# Nanobody mutations against a bacterial PhoU domain-containing protein

Target, a bacterial PhoU domain-containing protein: MYHLLNELFEGVYQGLEMAVCAVRENNQTVAQEVVAMKEEVNRRTQAELERQSHSLAQGDGARLDVLNAEFELTDKLKRIYSLSKRIAKYWL

Starting nanobody, numbered sequentially along its chain: QVQLVESGGGLVQAGGSLRLSCAASGFDVSKNSMAWYRQAPGKEREWVAAIFVFGGSEKYADSVKGRFTISRDNAKNTVYLQMNSLKPEDTAVYYCYVHKAGAYWGQGTQVTVSA

Backbone model:
């Protein structure tokens, strides 16, 4: 049920951790790796959004409260990666 | 007691507009995400639009994007579906929906779009 959302979370968490590492260690290679994660984070985000859209589209009545939380979490995770990428870019 | 009462359906020519209302009682529309579904004769019920409480987002089925708008008026405890550029394929019974501790549906309002 939550496999795709967990995969997105793990990727975003890794990106944030690496961005912090790049700053703390003045490591330009790690900063480049954070920026390079963009395509994979986008892929995981799109997969989760498609799962959420399919769940909502069912005709037998969706758990709107669960979907609402999932939509918001996905949005916040995307923002966390965007910030991690901005931090990494400053170090390049 | 949770209750949903739809109104505003009717007969309209293609290209026309209608605004559906869903008057809610027994709960606050400001604190509960809500949706519209529709069912055409001989077809399965399908989702049309949803309005979410947390974050305030609105979502639409691809078939109605750009033509329909879901909204709410918290003071009137009412959710709306503004339907523009109506097509014959939009002909259906439209149902208001909320999920709290269970699924609650209104009785539906008929929308008929003539060619």
């Amino acid at each position: 049920m939550y496999h795709l959302l967990n995969e997105l979370f793990e990727g975003v968490y890794q990106g944030l951790e690496m961005a912090v590492c790049a700053v703390r260690e003045n490591n330009q290679t790690v900063a480049q790796e954070v920026v390079a994660m963009k395509e994979e984070v986008n892929r995981r985000t799109q997969a989760e959004l498609e799962r959420q859209s399919h769940s909502l589209a069912q005709g037998d009545g969706a758990r709107l409260d669960v979907l609402n939380a999932e939509f918001e979490l996905t949005d916040k995770l995307k923002r966390i990666y965007s910030l991690s990428k901005r931090i990494a870019k400053y170090w390049l | 007691q949770v209750q949903l009462v739809e109104s505003g359906g009717g007969l309209v020519q293609a290209g026309g507009s209608l605004r559906l209302s869903c008057a809610a009682s027994g709960f606050d529309v400001s604190k509960n995400s809500m949706a519209w579904y529709r069912q055409a004769p001989g077809k399965e019920r399908e989702w049309v639009a949803a309005i979410f409480v947390f974050g305030g987002s609105e979502k639409y089925a691809d078939s109605v994007k750009g033509r329909f708008t879901i909204s709410r008026d918290n003071a009137k405890n009412t959710v709306y579906l503004q339907m523009n550029s109506l097509k014959p394929e939009d002909t259906a019974v439209y149902y208001c929906y909320v999920h709290k501790a269970g699924a609650y549906w209104g009785q539906g309002t008929q929308v008929t779009v003539s060619a």

All structures and effects described here are predictions from a structural model and have not been verified by experiment.

## Design 1: F52N

Q: True or false: the binder mutation F52N strengthens binding to the target.

A: False; predicted binding is far weaker than for the reference, the best design so far, which for now is the starting nanobody. F52, in CDR2, rests against the target's helical residues L56, L64, N68 and F71. Small, polar asparagine probably cannot replace the ring on this largely nonpolar patch, and the binder is no longer placed reliably.

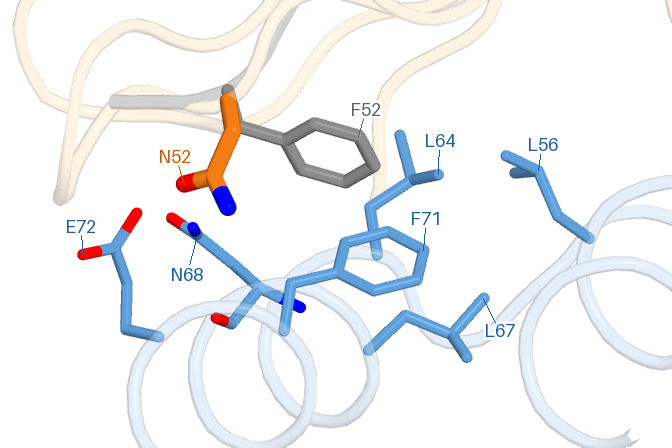
F52N overlaid on the reference pose near target L56, L64, N68 and F71, with the old side chain gray, the new one orange and target residues blue. The close-ups each come from a single predicted structure, whose polar contacts are dashed; the text counts only contacts that most of the models share.

## Design 2: F52T

Q: Would the binder bind better or worse after F52T?

A: Much worse, the model suggests, and its position on the target becomes uncertain. Threonine has a methyl group, but is probably too short to span the target surface from L56 to F71 as phenylalanine does.

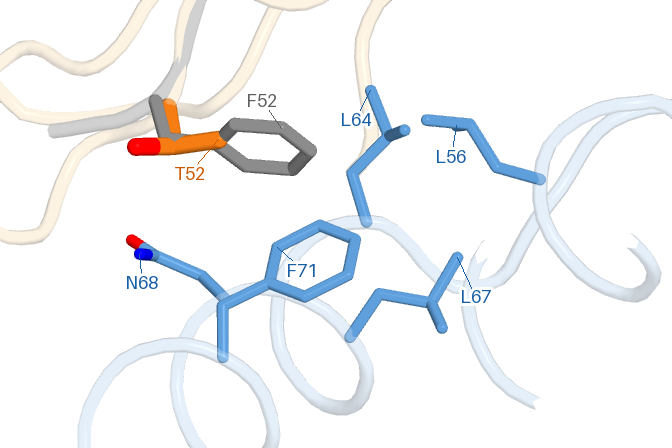
F52T overlaid on the reference pose, with target L56, L64, N68 and F71.

## Design 3: K59Q

Q: Which direction does affinity for the target move with K59Q?

A: Steeply downward in the prediction, with no dependable binding arrangement. K59, in CDR2, lies against the target's L56 and F71. Lysine's long carbon chain may suit these nonpolar neighbours better than glutamine's shorter one, though the lost charge could also matter.

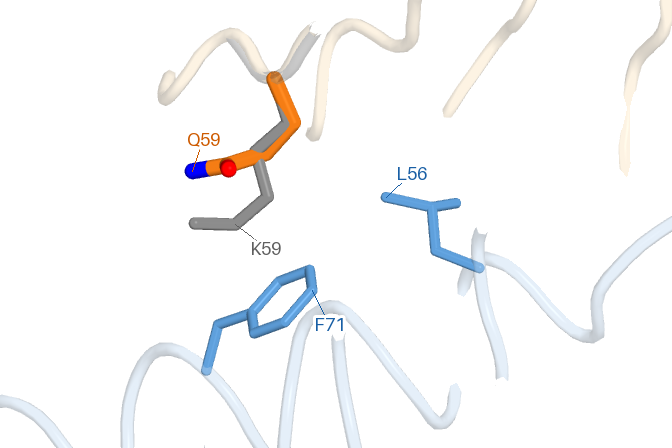
K59Q overlaid on the reference pose, with target L56 and F71.

## Design 4: A35F

Q: True or false: A35F would cost the binder some of its binding.

A: True, much of the predicted binding is lost, and the complex becomes ill defined. A35, in CDR1, meets the target's L64 with just a methyl group. A phenyl ring is also nonpolar, but there is probably no room for it.

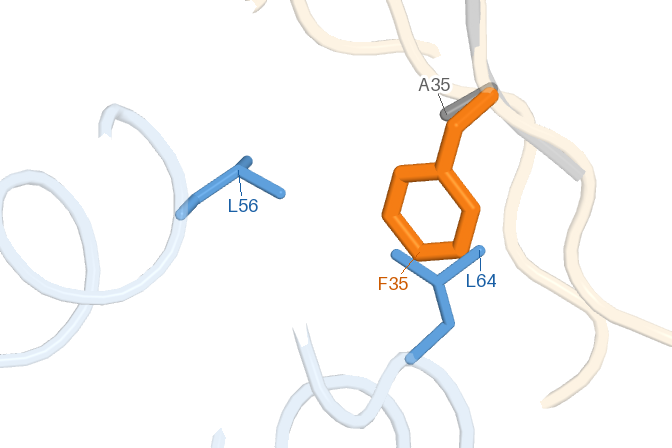
A35F overlaid on the reference pose, with target L56 and L64.

## Design 5: F54K

Q: Does F54K weaken or strengthen the binder's grip on the target?

A: Neither; the predicted grip is essentially unchanged, so the reference keeps F54. This CDR2 residue leans on the target's E72 and hydrogen-bonds to N68 through its own backbone. Lysine retains the E72 contact but loses the hydrogen bond. A positive charge beside glutamate might compensate, although no salt bridge appears.

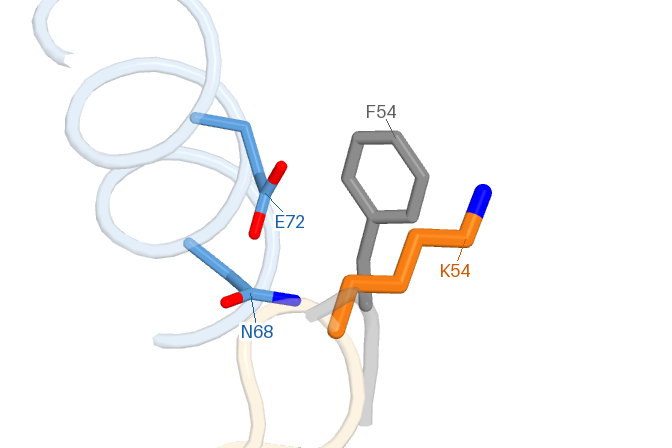
F54K beside target N68 and E72.

## Design 6: V53A

Q: How would you describe the impact of V53A on binding?

A: Strongly negative, according to the model, which finds no trustworthy placement. V53, in CDR2, only grazes the target's N68, so its contacts do not explain the loss. Valine may instead support the loop carrying the binder's F52 and F54.

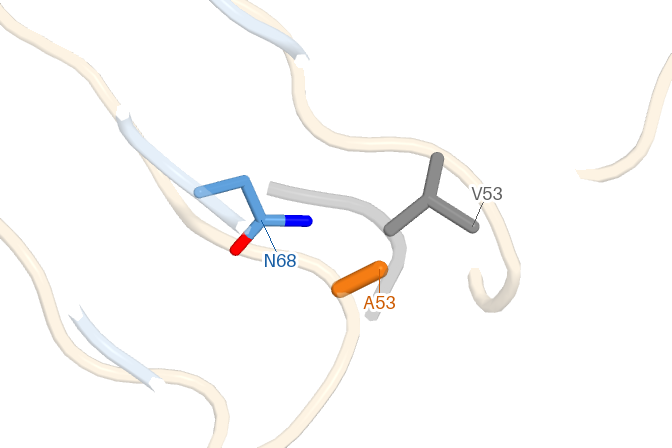
V53A beside target N68.

## Design 7: S33L

Q: True or false: S33L strengthens binding to the target.

A: False; binding is predicted to weaken greatly, leaving the binder's orientation unresolved. S33, in CDR1, sits against the target's L64. Pairing leucine with leucine sounds attractive, but the larger side chain probably crowds a space that serine already fits.

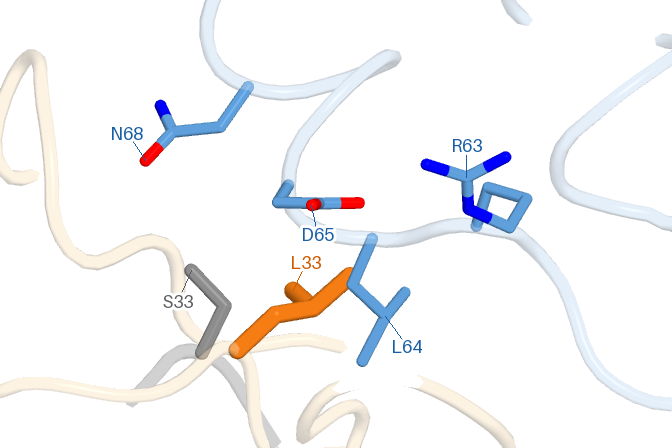
S33L overlaid on the reference pose, with target R63, L64, D65 and N68.

## Design 8: V53N

Q: Would the binder bind better or worse after V53N?

A: Far worse, by prediction. Asparagine could in principle hydrogen-bond to the target's N68, which valine just brushes, yet no convincing complex emerges. The polar amide may be a poor substitute for valine in shaping CDR2.

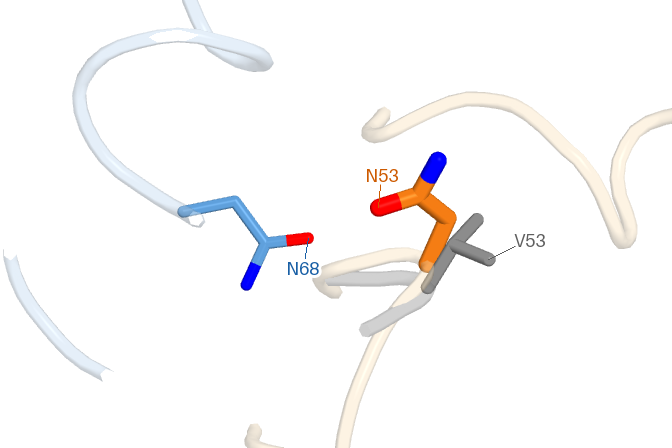
V53N overlaid on the reference pose, with target N68.

## Design 9: V53M

Q: Which direction does affinity move with V53M?

A: Sharply downward in the model, again without a secure placement. Methionine is nonpolar like valine, so that property alone is not enough. With so little contact to the target's N68 at stake, valine's compact, branched shape is a plausible explanation.

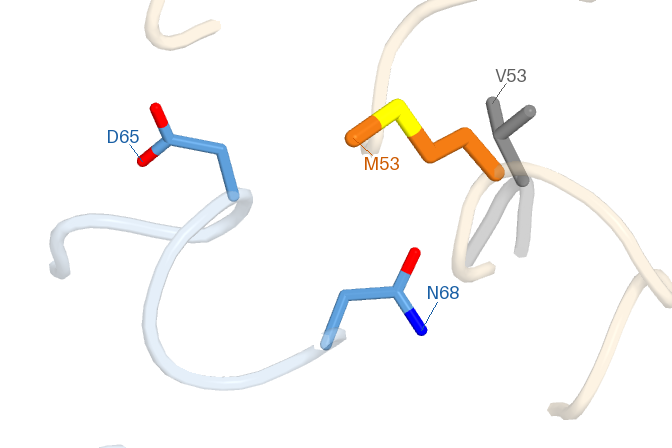
V53M overlaid on the reference pose, with target D65 and N68.

## Design 10: Y97R

Q: True or false: Y97R would cost the binder some of its binding.

A: False; predicted binding stays about level, but in a different pose. Y97, in CDR3, covers the target's G61, A62 and L64 and hydrogen-bonds to the A62 backbone. Arginine instead forms salt bridges with the target's E17 and E25, away from that site. The similar result therefore does not show that arginine can do tyrosine's job, and the reference keeps Y97.

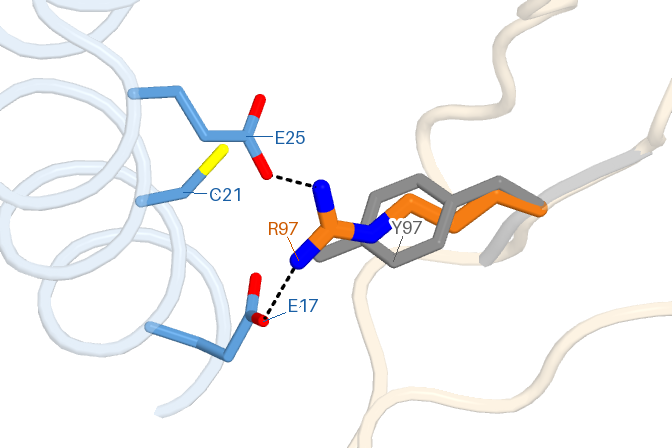
Y97R with the old binder overlaid on the new pose, near target E17, C21 and E25.

## Design 11: G55D

Q: Does G55D weaken or strengthen the binder's grip?

A: It weakens the predicted grip severely, and the docking becomes unreliable. G55, in CDR2, makes only glancing contact with the target's E72. Aspartate would put a negative charge near that glutamate, so repulsion is a likely cause.

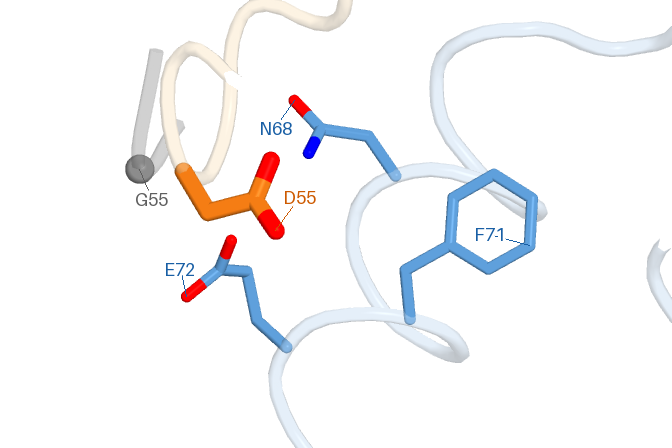
G55D overlaid on the reference pose, with target N68, F71 and E72.

## Design 12: V53S

Q: How would you describe the impact of V53S on binding?

A: Very negative, most likely; the model cannot place this binder with confidence. Serine joins alanine, asparagine and methionine as a poor replacement. The faint contact with the target's N68 accounts for none of these results, which points to a structural role for valine.

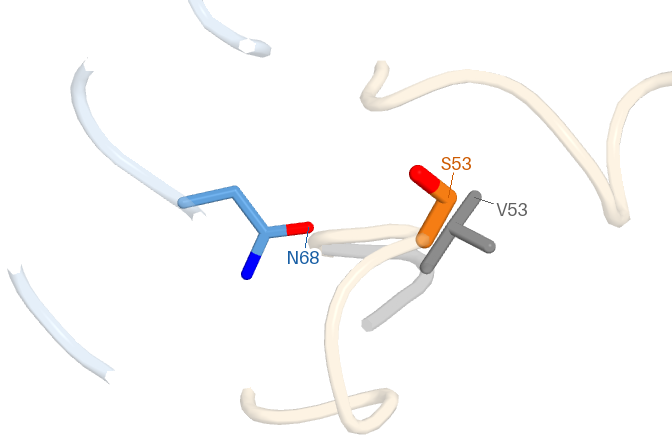
V53S overlaid on the reference pose, with target N68.

## Design 13: F52L

Q: True or false: F52L strengthens binding to the target.

A: False; computed binding falls a long way, with no clear pose. Leucine preserves nonpolar character but lacks the broad, flat face that phenylalanine presents to the target's L56, L64, N68 and F71. Shape appears to matter as well as hydrophobicity.

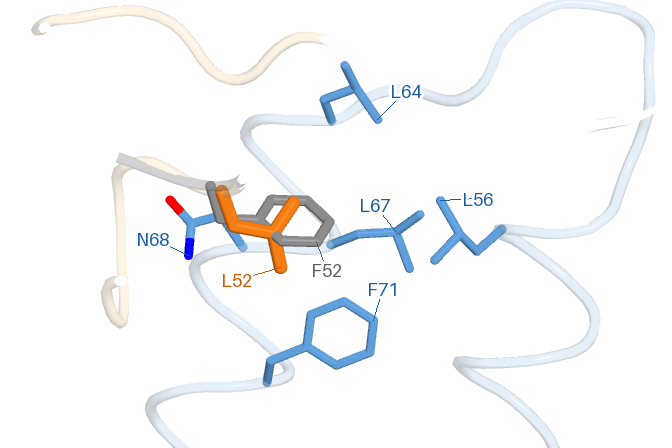
F52L overlaid on the reference pose, with target L56, L64, N68 and F71.

## Design 14: M34A

Q: Would the binder bind better or worse after M34A?

A: Much worse, the prediction says, and the arrangement of the complex is in doubt. M34, in CDR1, hardly reaches the target's L64, so direct contact offers little explanation. This methionine usually points into a nanobody's core, and shortening it may unsettle its neighbours S33 and A35.

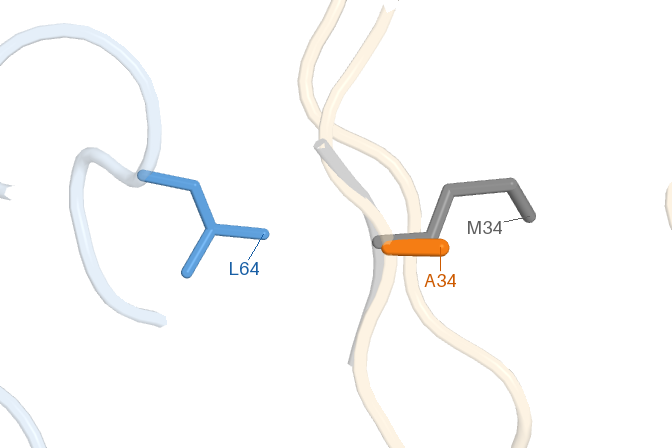
M34A overlaid on the reference pose, with target L64.

## Design 15: F52Y

Q: Which direction does affinity move with F52Y?

A: Far downward, as modelled, and no credible pose remains. Tyrosine keeps the ring and adds only a hydroxyl, which may clash or lack a polar partner near the target's L56, L64 and F71. Together, the mutations at this position suggest a close fit to phenylalanine itself.

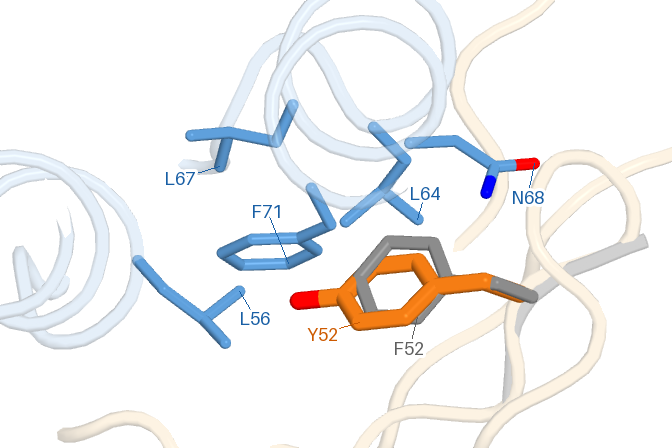
F52Y overlaid on the reference pose, with target L56, L64, N68 and F71.

## Design 16: H99Y

Q: True or false: H99Y would cost the binder some of its binding.

A: False; it gains predicted binding, and this design becomes the reference. H99, in CDR3, rests against the target's R63. Tyrosine keeps that contact, adds a hydrogen bond to R63 and also reaches the target's D65. A longer aromatic side chain with a polar tip seems well suited to this charged stretch, where a target loop meets a helix.

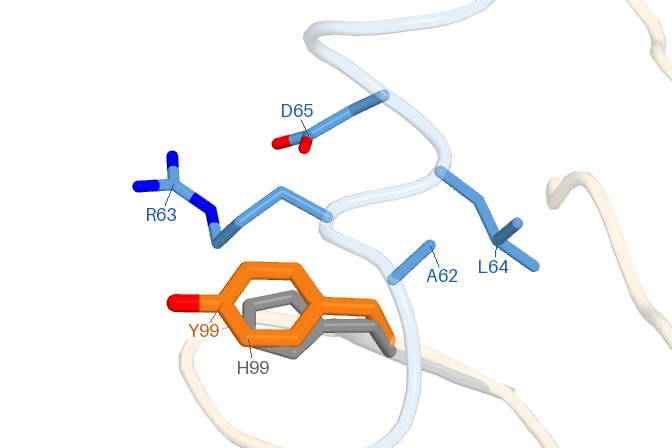
H99Y beside target A62, R63, L64 and D65.

## Design 17: G55H

Q: Does G55H, added to the H99Y reference, weaken or strengthen the grip?

A: It strengthens the predicted grip and is carried forward. Glycine skims the target's E72, whereas histidine lightly meets D75. Lacking aspartate's negative charge, histidine is probably easier to accommodate near these acidic residues.

Its own contact is too slight to explain the gain, which may come from shifts nearby. The binder's F54 gains contact with the target's F71 and D75, while F52 trades F71 for L67. Hydrogen bonds from binder S33 to target N68, and from binder R45 to the target's G59 backbone, are lost.

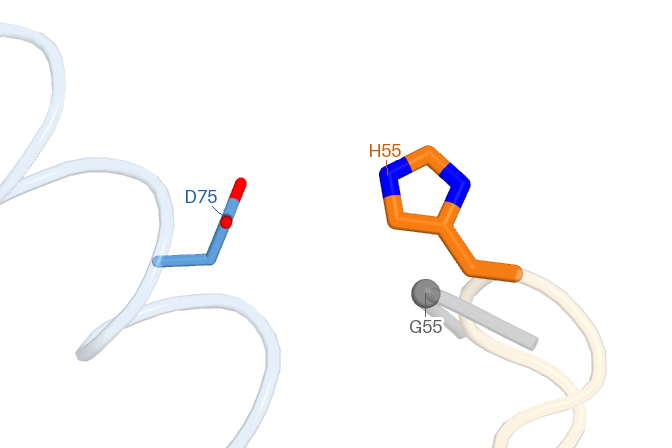
G55H with the old binder overlaid on the new pose, near target D75.

## The resulting nanobody

The best design combines H99Y and G55H. It is predicted to bind far better than the starting nanobody, with moderate confidence in its interface.

Final sequence: QVQLVESGGGLVQAGGSLRLSCAASGFDVSKNSMAWYRQAPGKEREWVAAIFVFHGSEKYADSVKGRFTISRDNAKNTVYLQMNSLKPEDTAVYYCYVYKAGAYWGQGTQVTVSA

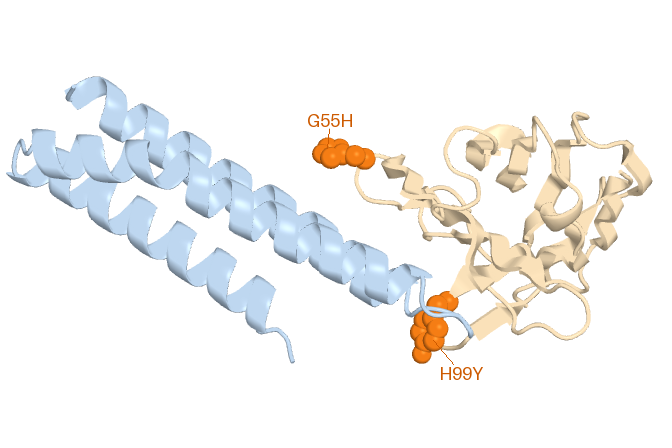
The final complex, with the target pale blue, the binder pale orange and the side chains changed by H99Y and G55H as orange spheres.

## What this target wants from a binder

On the target's helical surface, the predictions favor phenylalanine at binder position 52, against L56, L67 and N68, and lysine at 59, against L56 and F71. They favor small side chains at 33 and 35, leaving room for the target's L64. Binder V53 and M34 seem worth keeping, probably for structural support.

Around the target's loop, the preferred design uses tyrosines: Y97 hydrogen-bonds to the G61 and A62 backbone, and Y99 lies against R63 and D65. The binder's framework contributes too, though it was not varied. Y37 and W105 meet the target's G61, R45 forms a salt bridge with D60, and W47 covers L56 and A57.

Near the target's acidic E72 and D75, the predictions favor histidine at binder position 55, while 54 tolerates lysine as well as phenylalanine. They argue against aspartate at 55, glutamine at 59, bulk at 33 or 35, and even close substitutes for F52. Arginine at 97 brings no predicted gain and moves the binder to a different pose.